# Changing a minibinder against a HalOD1 output domain

The surface this binder covers is built around a short, alanine-rich helix, with loops beside it that carry aromatic side chains and exposed backbone, and acidic residues around the rim. It belongs to the HalOD1 output domain-containing protein from Halobaculum sp. DT92, and the sequence used may be just one domain of that protein.

Target sequence: MSSARRVVAREDVEGPVSAVVAAAVAEAEGFRPTAGATLYDAVDPDALDALYRREGTAVSVSFTHLGYRVSVDRDGTVTVAPE

The binder is a helical miniprotein of 94 residues that meets the target mainly through its first and third helices.

Starting design: SEERAVLLRILAGFASAVSRVLKRAVASGDVEAGRREAKELARRSIDRALRRTSLSERELADLFLAMPPELIPPEAAELHDEVASDVLEEIERQ

Predicted starting complex, target first:
């Protein structure tokens, strides 16, 4: 099957940026359980949320998780793409 | 689709909320209260999704409770597994 890029805007999901990442990864995985892996293995979700608590942040973040490149832009929009 | 968007919203909200409940339970040592609270949260989230999607109760439970380890820290993993088992057992009894 094709390796499709997933984009989830923060306003489309209720919750902090870490929850948006979790939802985007879940969709990229086809809504199937991921054995033994957690976002904690890639980035501290609480630290990530703290960076985006205020609107208008000047930062963007990217990291690798489960073979994906996960990127969060300045608006909190999450992109999940195969690495 | 509208169903996809609804599912993602409820799933993300649940994943964030259950993570907070279980982290608090482990940190305080009030494990039984946390287990009960997490079970209630799961039930409410599954019920919301059941009303808004075409998925069955079992499919939603599998999705919500098998998928959300992303926000579950290692120290709460065992408690999360217990909550998942509890919810699945309750569904099987129906």
């Amino acid at each position: 099957m094709s390796s499709a890029r997933r984009v989830v805007a923060r306003e489309d999901v209720e919750g902090p940026v870490s929850a948006v990442v979790a939802a985007a990864v879940a969709e990229a995985e086809g809504f199937r359980p991921t054995a033994g892996a957690t976002l904690y293995d890639a980035v501290d979700p609480d630290a990530l949320d703290a960076l985006y608590r205020r609107e208008g942040t000047a930062v963007s973040v990217s990291f690798t998780h489960l073979g994906y490149r996960v990127s969060v832009d300045r608006d909190g929009t999450v992109t999940v793409a195969p690495e | 689709s509208e169903e996809r968007a609804v599912l993602l919203r409820i799933l993300a909200g649940f994943a964030s909320a259950v993570s907070r409940v279980l982290k608090r339970a482990v940190a305080s040592g009030d494990v039984e209260a946390g287990r009960r609270e997490a079970k209630e949260l799961a039930r409410r989230s599954i019920d919301r999704a059941l009303r808004r999607t075409s998925l069955s109760e079992r499919e939603l439970a599998d999705l919500f409770l098998a998928m959300p380890p992303e926000l579950i820290p290692p120290e709460a993993a065992e408690l999360h597994d217990e909550v998942a088992s509890d919810v699945l057992e309750e569904i099987e009894r129906q």

All structures and binding effects here are computational predictions, and none is a laboratory measurement. Each step makes one or more changes to the incumbent, the best design up to that point, and is judged against it.

Step 1. L63V shortens a side chain in the binder's third helix, where Leu63 rests against the target's Phe31. With L63V in place, predicted binding rises. Valine keeps the contact with Phe31, so the smaller branched side chain may simply fit more comfortably beside the ring. The variant becomes the incumbent.

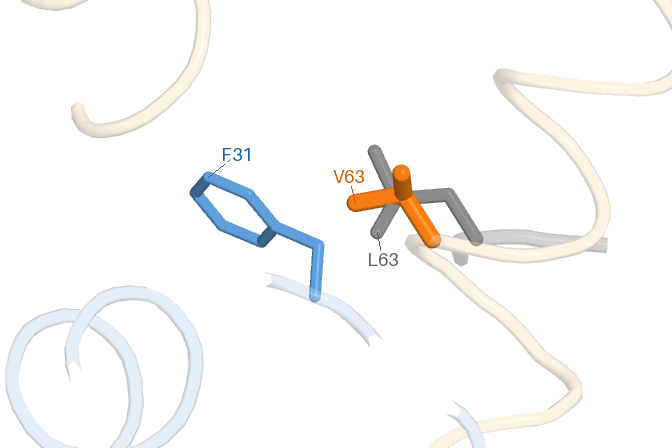
L63V beside the target's Phe31, with the old side chain in gray, the new one in orange and target residues in blue. Dashes in these pictures mark polar contacts in a single prediction; the text counts only contacts that most of the models share.

Step 2. L7Q+L8I alters neighbors in the binder's first helix. Leu7 touches the target's Phe31, and Leu8 lies against its Ala23, Glu27 and Phe31. The variant is likely a far looser binder than the incumbent. No reliable bound arrangement emerges, so there are no new contacts to read. A polar glutamine may suit the aromatic ring poorly, or isoleucine may be the wrong shape.

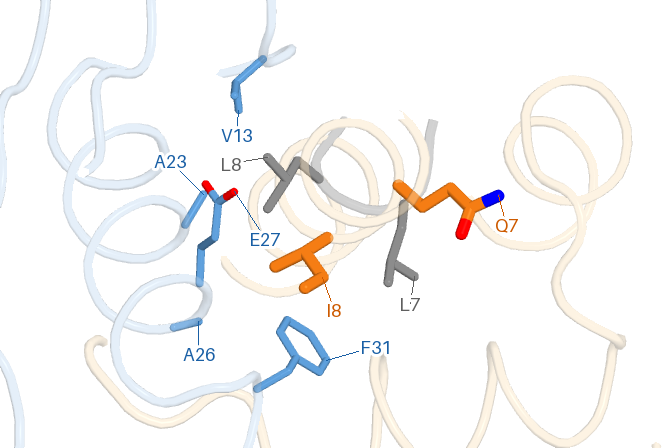
L7Q+L8I with the target's Ala23, Glu27 and Phe31.

Step 3. L71S+P73T changes the end of the binder's third helix and the following loop. Leu71 covers the target's Ser18, Ala19, Ala22 and Pro45, while Pro73 meets its Tyr40. This variant is predicted to be a much weaker binder, and its position on the target is uncertain. Serine probably leaves a nonpolar patch uncovered, and losing proline may loosen the loop.

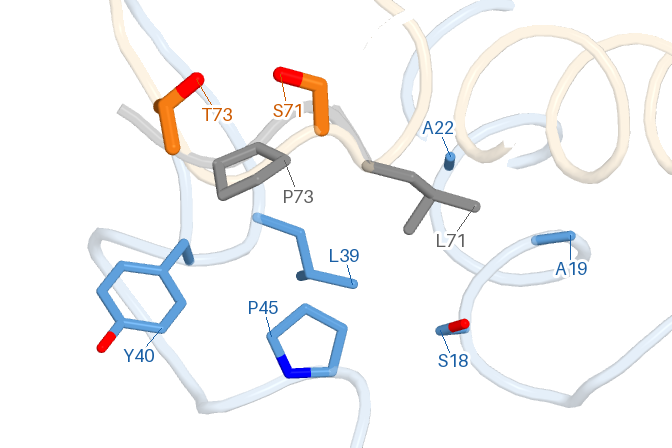
L71S+P73T among the target's Ser18, Ala19, Ala22, Tyr40 and Pro45.

Step 4. L8I+A12F returns to the binder's first helix, where Leu8 contacts the target's Ala23, Glu27 and Phe31, and Ala12 sits against its Val13 and Ala19. Modelled binding worsens sharply, again without a trustworthy pose. Phenylalanine may be too large for a spot that alanine fills, but L8I is shared with step 2 and could account for both results.

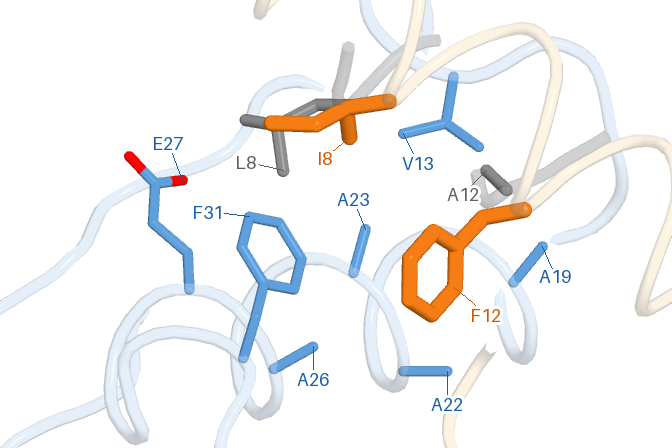
L8I+A12F near the target's Val13, Ala19, Ala23, Glu27 and Phe31.

Step 5. L71M+P73A puts nonpolar replacements at the binder's Leu71, over the target's Ser18, Ala19, Ala22 and Pro45, and at Pro73, beside its Tyr40. With this pair in place, predicted binding falls steeply. Ala73 still touches Tyr40, but Met71 misses Pro45. The binder's Ala12 also loses the target's Val13, and its Glu70 no longer lies snugly against the target's His65. Greasiness alone seems insufficient here, and the shape of leucine or the stiffness of proline may matter.

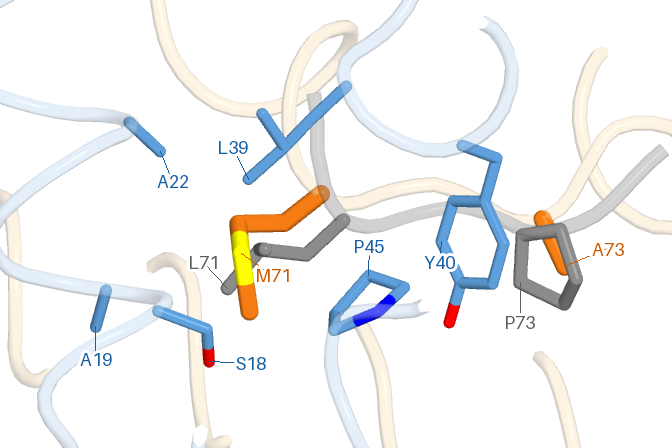
L71M+P73A with the target's Ser18, Ala19, Ala22, Tyr40 and Pro45.

Step 6. K23R+V63L replaces Lys23 in the binder's first helix, which forms a salt bridge with the target's Asp46, and restores leucine where Val63 touches the target's Phe31. The result is likely a looser binder than the incumbent. Arg23 keeps the salt bridge and adds a hydrogen bond to the target's Tyr40, and Leu63 still meets Phe31, though the binder's Glu70 loses its close fit with the target's His65. Undoing step 1 could explain the drop, so arginine's own effect is unknown.

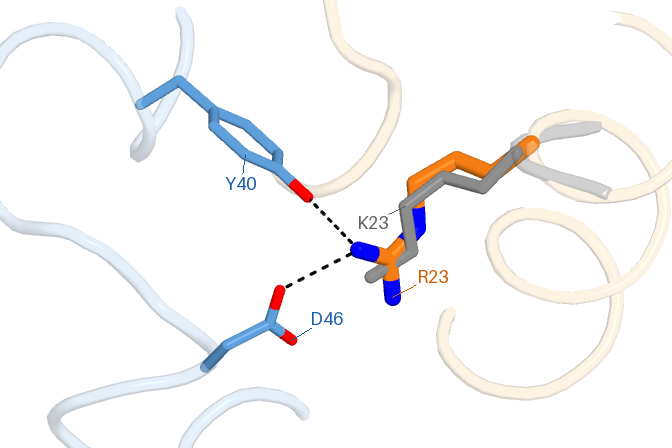
K23R beside the target's Tyr40 and Asp46.

Step 7. E70G+I72L acts where the binder's third helix gives way to a loop. Glu70 touches the target's Ala22 and His65 and hydrogen bonds to its Thr38, Leu39 and His65, while the backbone of Ile72 bonds to Thr38. The variant is predicted to be a weaker binder. The bonds made by the binder's backbone survive, but those of the glutamate side chain disappear, as does its packing. That loss is a plausible cause, although both residues change at once.

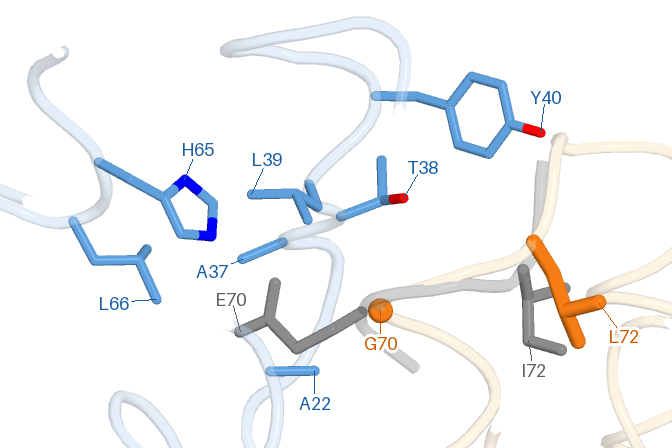
E70G+I72L with the target's Ala22, Thr38, Leu39 and His65.

Step 8. P69Y places a large aromatic residue in the binder's third helix, where Pro69 only grazes the target's Thr38. Computed binding worsens. Tyr69 merely brushes the target's Ala37 and Thr38, while the binder's Glu70 and Leu71 lose their packing against the target's His65 and Pro45, respectively. The ring appears to gain little in this setting.

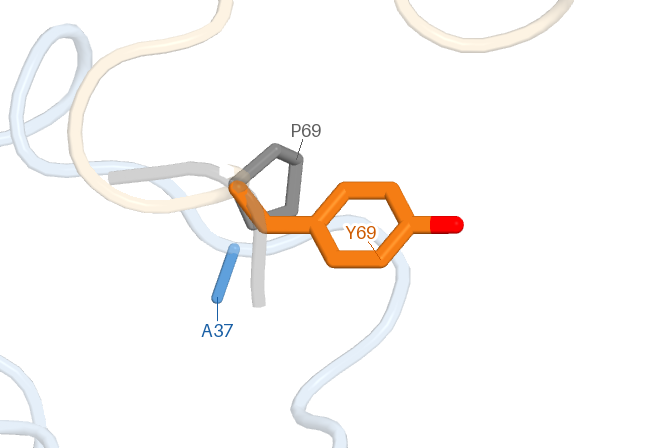
P69Y next to the target's Ala37.

Step 9. M67I+P69Y pairs the same tyrosine with a second change in the binder's third helix. Met67 lies against the target's Ala26 and Phe31, and Pro69 skims its Thr38. With both in place, predicted binding rises. Ile67 settles on the target's Ala22, and the backbone of Tyr69 hydrogen bonds to Thr38. The binder's Asp62 and Glu70 pick up the target's Pro33 and Ala37, respectively, although the losses of step 8 recur and the binder's Ala12 leaves Val13. Isoleucine is the only difference from step 8 and may let the helix seat differently, but its effect without tyrosine is untested. Both changes pass into the new incumbent.

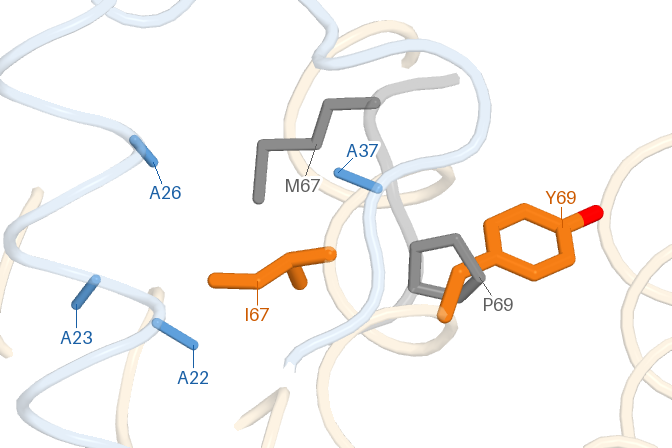
M67I+P69Y near the target's Ala22, Ala23, Ala26 and Ala37, with the old binder laid onto the new pose.

Step 10. E70Q+A77L removes the charge from the binder's Glu70, which touches the target's Ala22 and Ala37 and bonds to its Leu39 and His65. It also enlarges Ala77, a fourth-helix residue with no lasting hold on the target. The variant likely binds far more loosely than the incumbent. Gln70 keeps the His65 bond and the backbone pairing with Leu39, but loses the side-chain bond to Leu39 and the Ala37 contact. Leu77 stays off the target. Either change could be responsible.

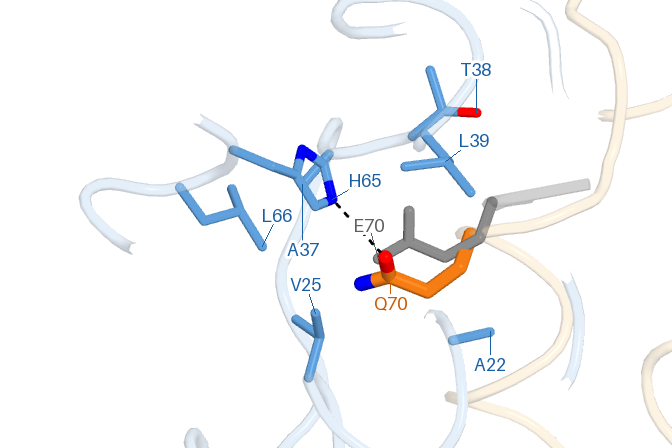
E70Q among the target's Ala22, Ala37, Thr38, Leu39 and His65.

Step 11. A5R+R44E changes the binder's first and second helices, at residues that have no persistent contact with the target. The predicted binder is weaker than the incumbent. Arg5 just reaches the target's Asp12, Glu44 remains out of contact, and the binder's Glu70 loses the target's Ala37. These small shifts offer little explanation, though reversing a charge at position 44 could disturb the binder or its attraction to an acidic target.

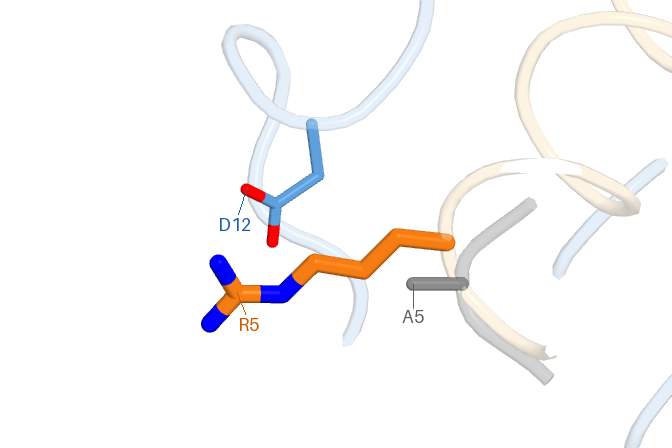
A5R near the target's Asp12.

Step 12. R9L swaps a charged residue for a nonpolar one in the binder's first helix, where Arg9 lightly touches the target's Asp12 and Val13. Expected binding worsens. Leu9 does nestle against Val13, but across the interface the binder's Tyr69 loses its bond to the target's Thr38, and Glu70 loses both Ala37 and its backbone pairing with Leu39. The local gain may come at the price of a shifted pose, and a positive charge near Asp12 is gone too.

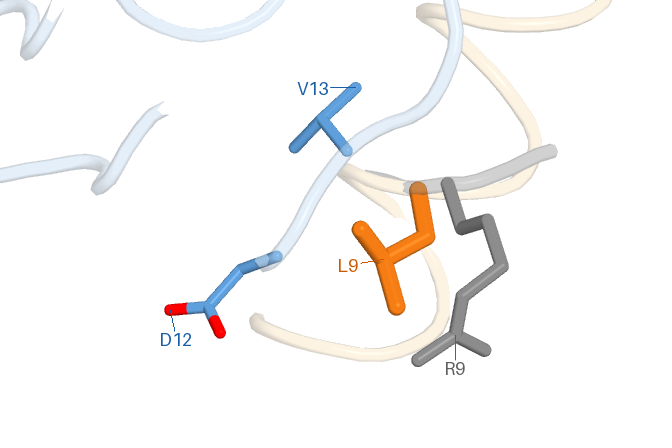
R9L beside the target's Asp12 and Val13.

Step 13. E70Q+I72L changes the binder's Glu70, set among the target's Ala22, Ala37, Leu39 and His65, and loop residue Ile72, which grazes its Thr38 and Tyr40. With this pair in place, predicted binding stays about level. Gln70 keeps the His65 bond and the Leu39 backbone pairing. It gives up its other Leu39 bond and Ala37, but bonds to the backbone of Ala22 and touches the target's Val25, while Leu72's backbone bonds to Thr38. Gains and losses may cancel, and the incumbent stays.

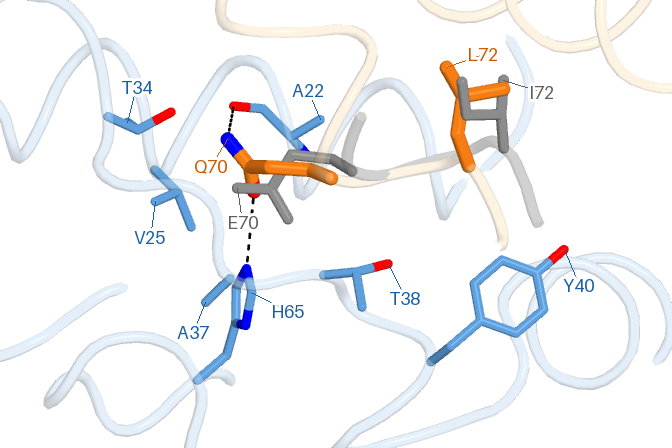
E70Q+I72L with the target's Ala22, Val25, Thr38, Tyr40 and His65.

Step 14. A5R now comes alone, replacing a first-helix alanine that makes no regular contact with the target. The variant is likely on par with the incumbent and is not kept. Arg5 finds no stable partner, while the binder's Leu8 trades the target's Glu27 for its Val8 and Val13, and the binder's Arg9 bonds to the backbone of the target's Asp12. This points to R44E, alone or in combination, as the liability in step 11.

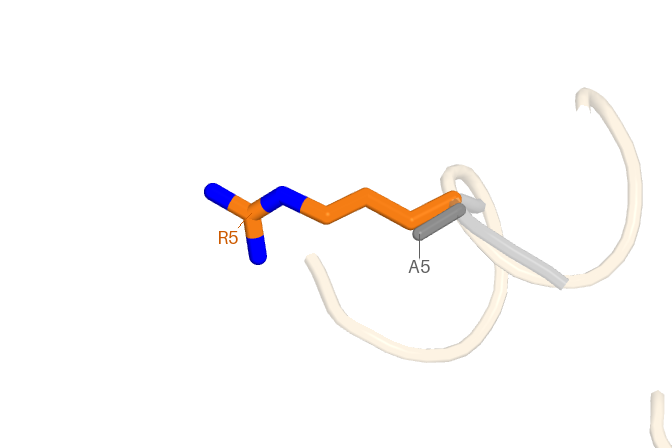
A5R, with no target residue close enough to be drawn.

Step 15. A77L is also made alone, at the alanine in the binder's fourth helix that sits clear of the target. It is predicted to be a much weaker binder. Leu77 makes no lasting contact, and the binder's Arg9 and Ala12 actually gain contacts with the target's Asp12 and Val13, so the interface does not explain the drop. The larger side chain may crowd the binder's own fold. This change could account for step 10 by itself.

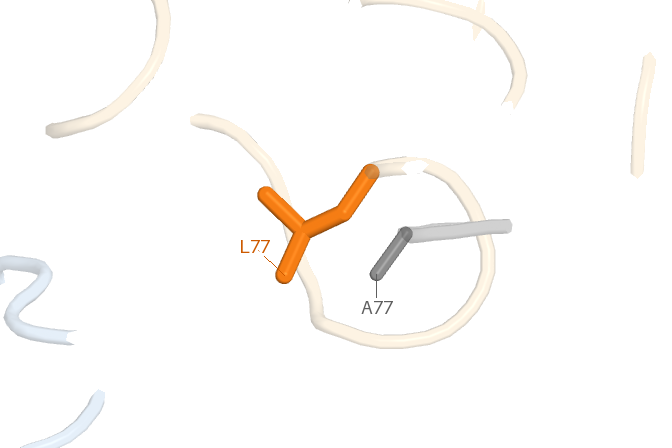
A77L, with no target residue near enough to appear.

Step 16. K23D+I67V reverses the charge of the binder's Lys23, partner of the target's Asp46, and trims Ile67, which rests on the target's Ala22. Modelled binding worsens greatly. Val67 touches the target's Ala22, Ala26 and Phe31, but Asp23 has no partner, and surrounding contacts reshuffle, with the binder's Leu7 leaving Phe31. Replacing a salt bridge with like charges is the likelier cause, though valine is not tested separately.

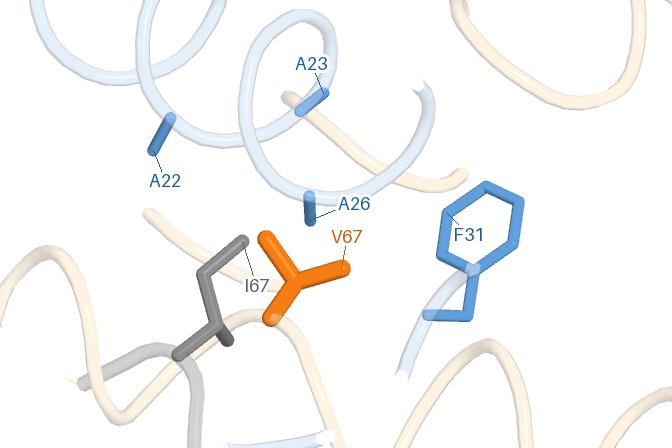
I67V with the target's Ala22, Ala23, Ala26 and Phe31.

Step 17. E70Q+L88Y combines glutamine at the binder's Glu70, which contacts the target's Ala22, Ala37, Leu39 and His65, with tyrosine at Leu88, a fourth-helix residue away from the interface. With both in place, predicted binding falls. Gln70 holds Ala22, His65 and the Leu39 backbone pairing but loses Ala37 and the side-chain bond to Leu39, and Tyr88 stays off the target. Since glutamine is tolerated in step 13, tyrosine may be the problem, unless Leu72 compensates there.

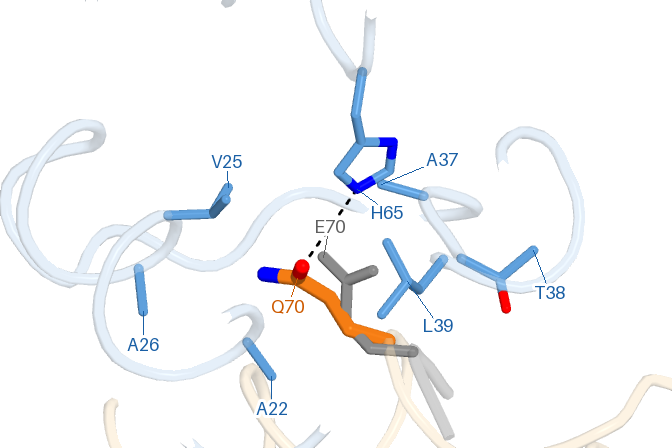
E70Q with the target's Ala22, Val25, Ala37, Leu39 and His65.

The best design overall is the incumbent from step 9, carrying L63V+M67I+P69Y. It is predicted to bind far better than the starting design, and its interface is modelled with confidence.

Final design: SEERAVLLRILAGFASAVSRVLKRAVASGDVEAGRREAKELARRSIDRALRRTSLSERELADVFLAIPYELIPPEAAELHDEVASDVLEEIERQ

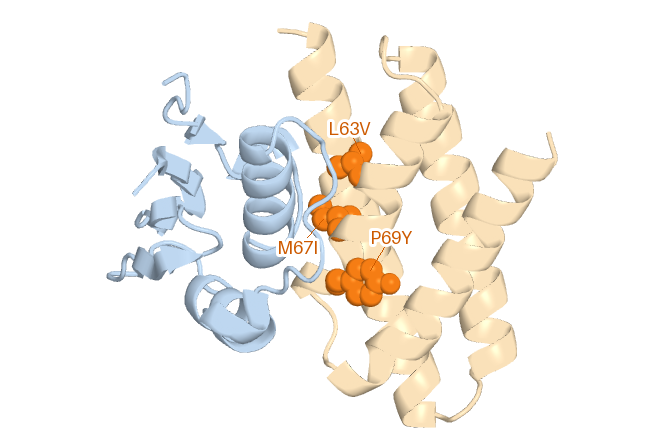
The whole final complex, with the target in pale blue, the binder in pale orange and the side chains that differ from the start as orange spheres.

The predictions favor a binder that covers this target's nonpolar surface with well-fitted aliphatic side chains. The target's Phe31 is surrounded by the binder's Leu7, Leu8, Leu11 and Val63, with valine preferred to leucine at 63. The target's small helical residues Ser18, Ala19 and Ala22 take the binder's Leu71, joined at Ala22 by Ile67. Tyrosine at binder position 69 is favored only alongside that isoleucine, and the binder's Pro73 sits against the target's Tyr40.

Polar contacts complete the modelled interface. Binder position 70 appears to need a side chain that can hydrogen bond to the target's His65 while its backbone pairs with Leu39. Glutamate does this, and glutamine matches it only in the variant with Leu72. Positive residues face the acidic rim, with the binder's Lys23 at the target's Asp46 and its Arg4 at Glu27.

The predictions argue against leucine at binder position 9 and, strongly, at 77, even though 77 lies off the interface. On the less certain evidence of paired changes, they also discourage acidic residues at 23 and 44, glycine at 70, tyrosine at 88, and disturbing Leu7, Leu8, Ala12, Leu71 or Pro73.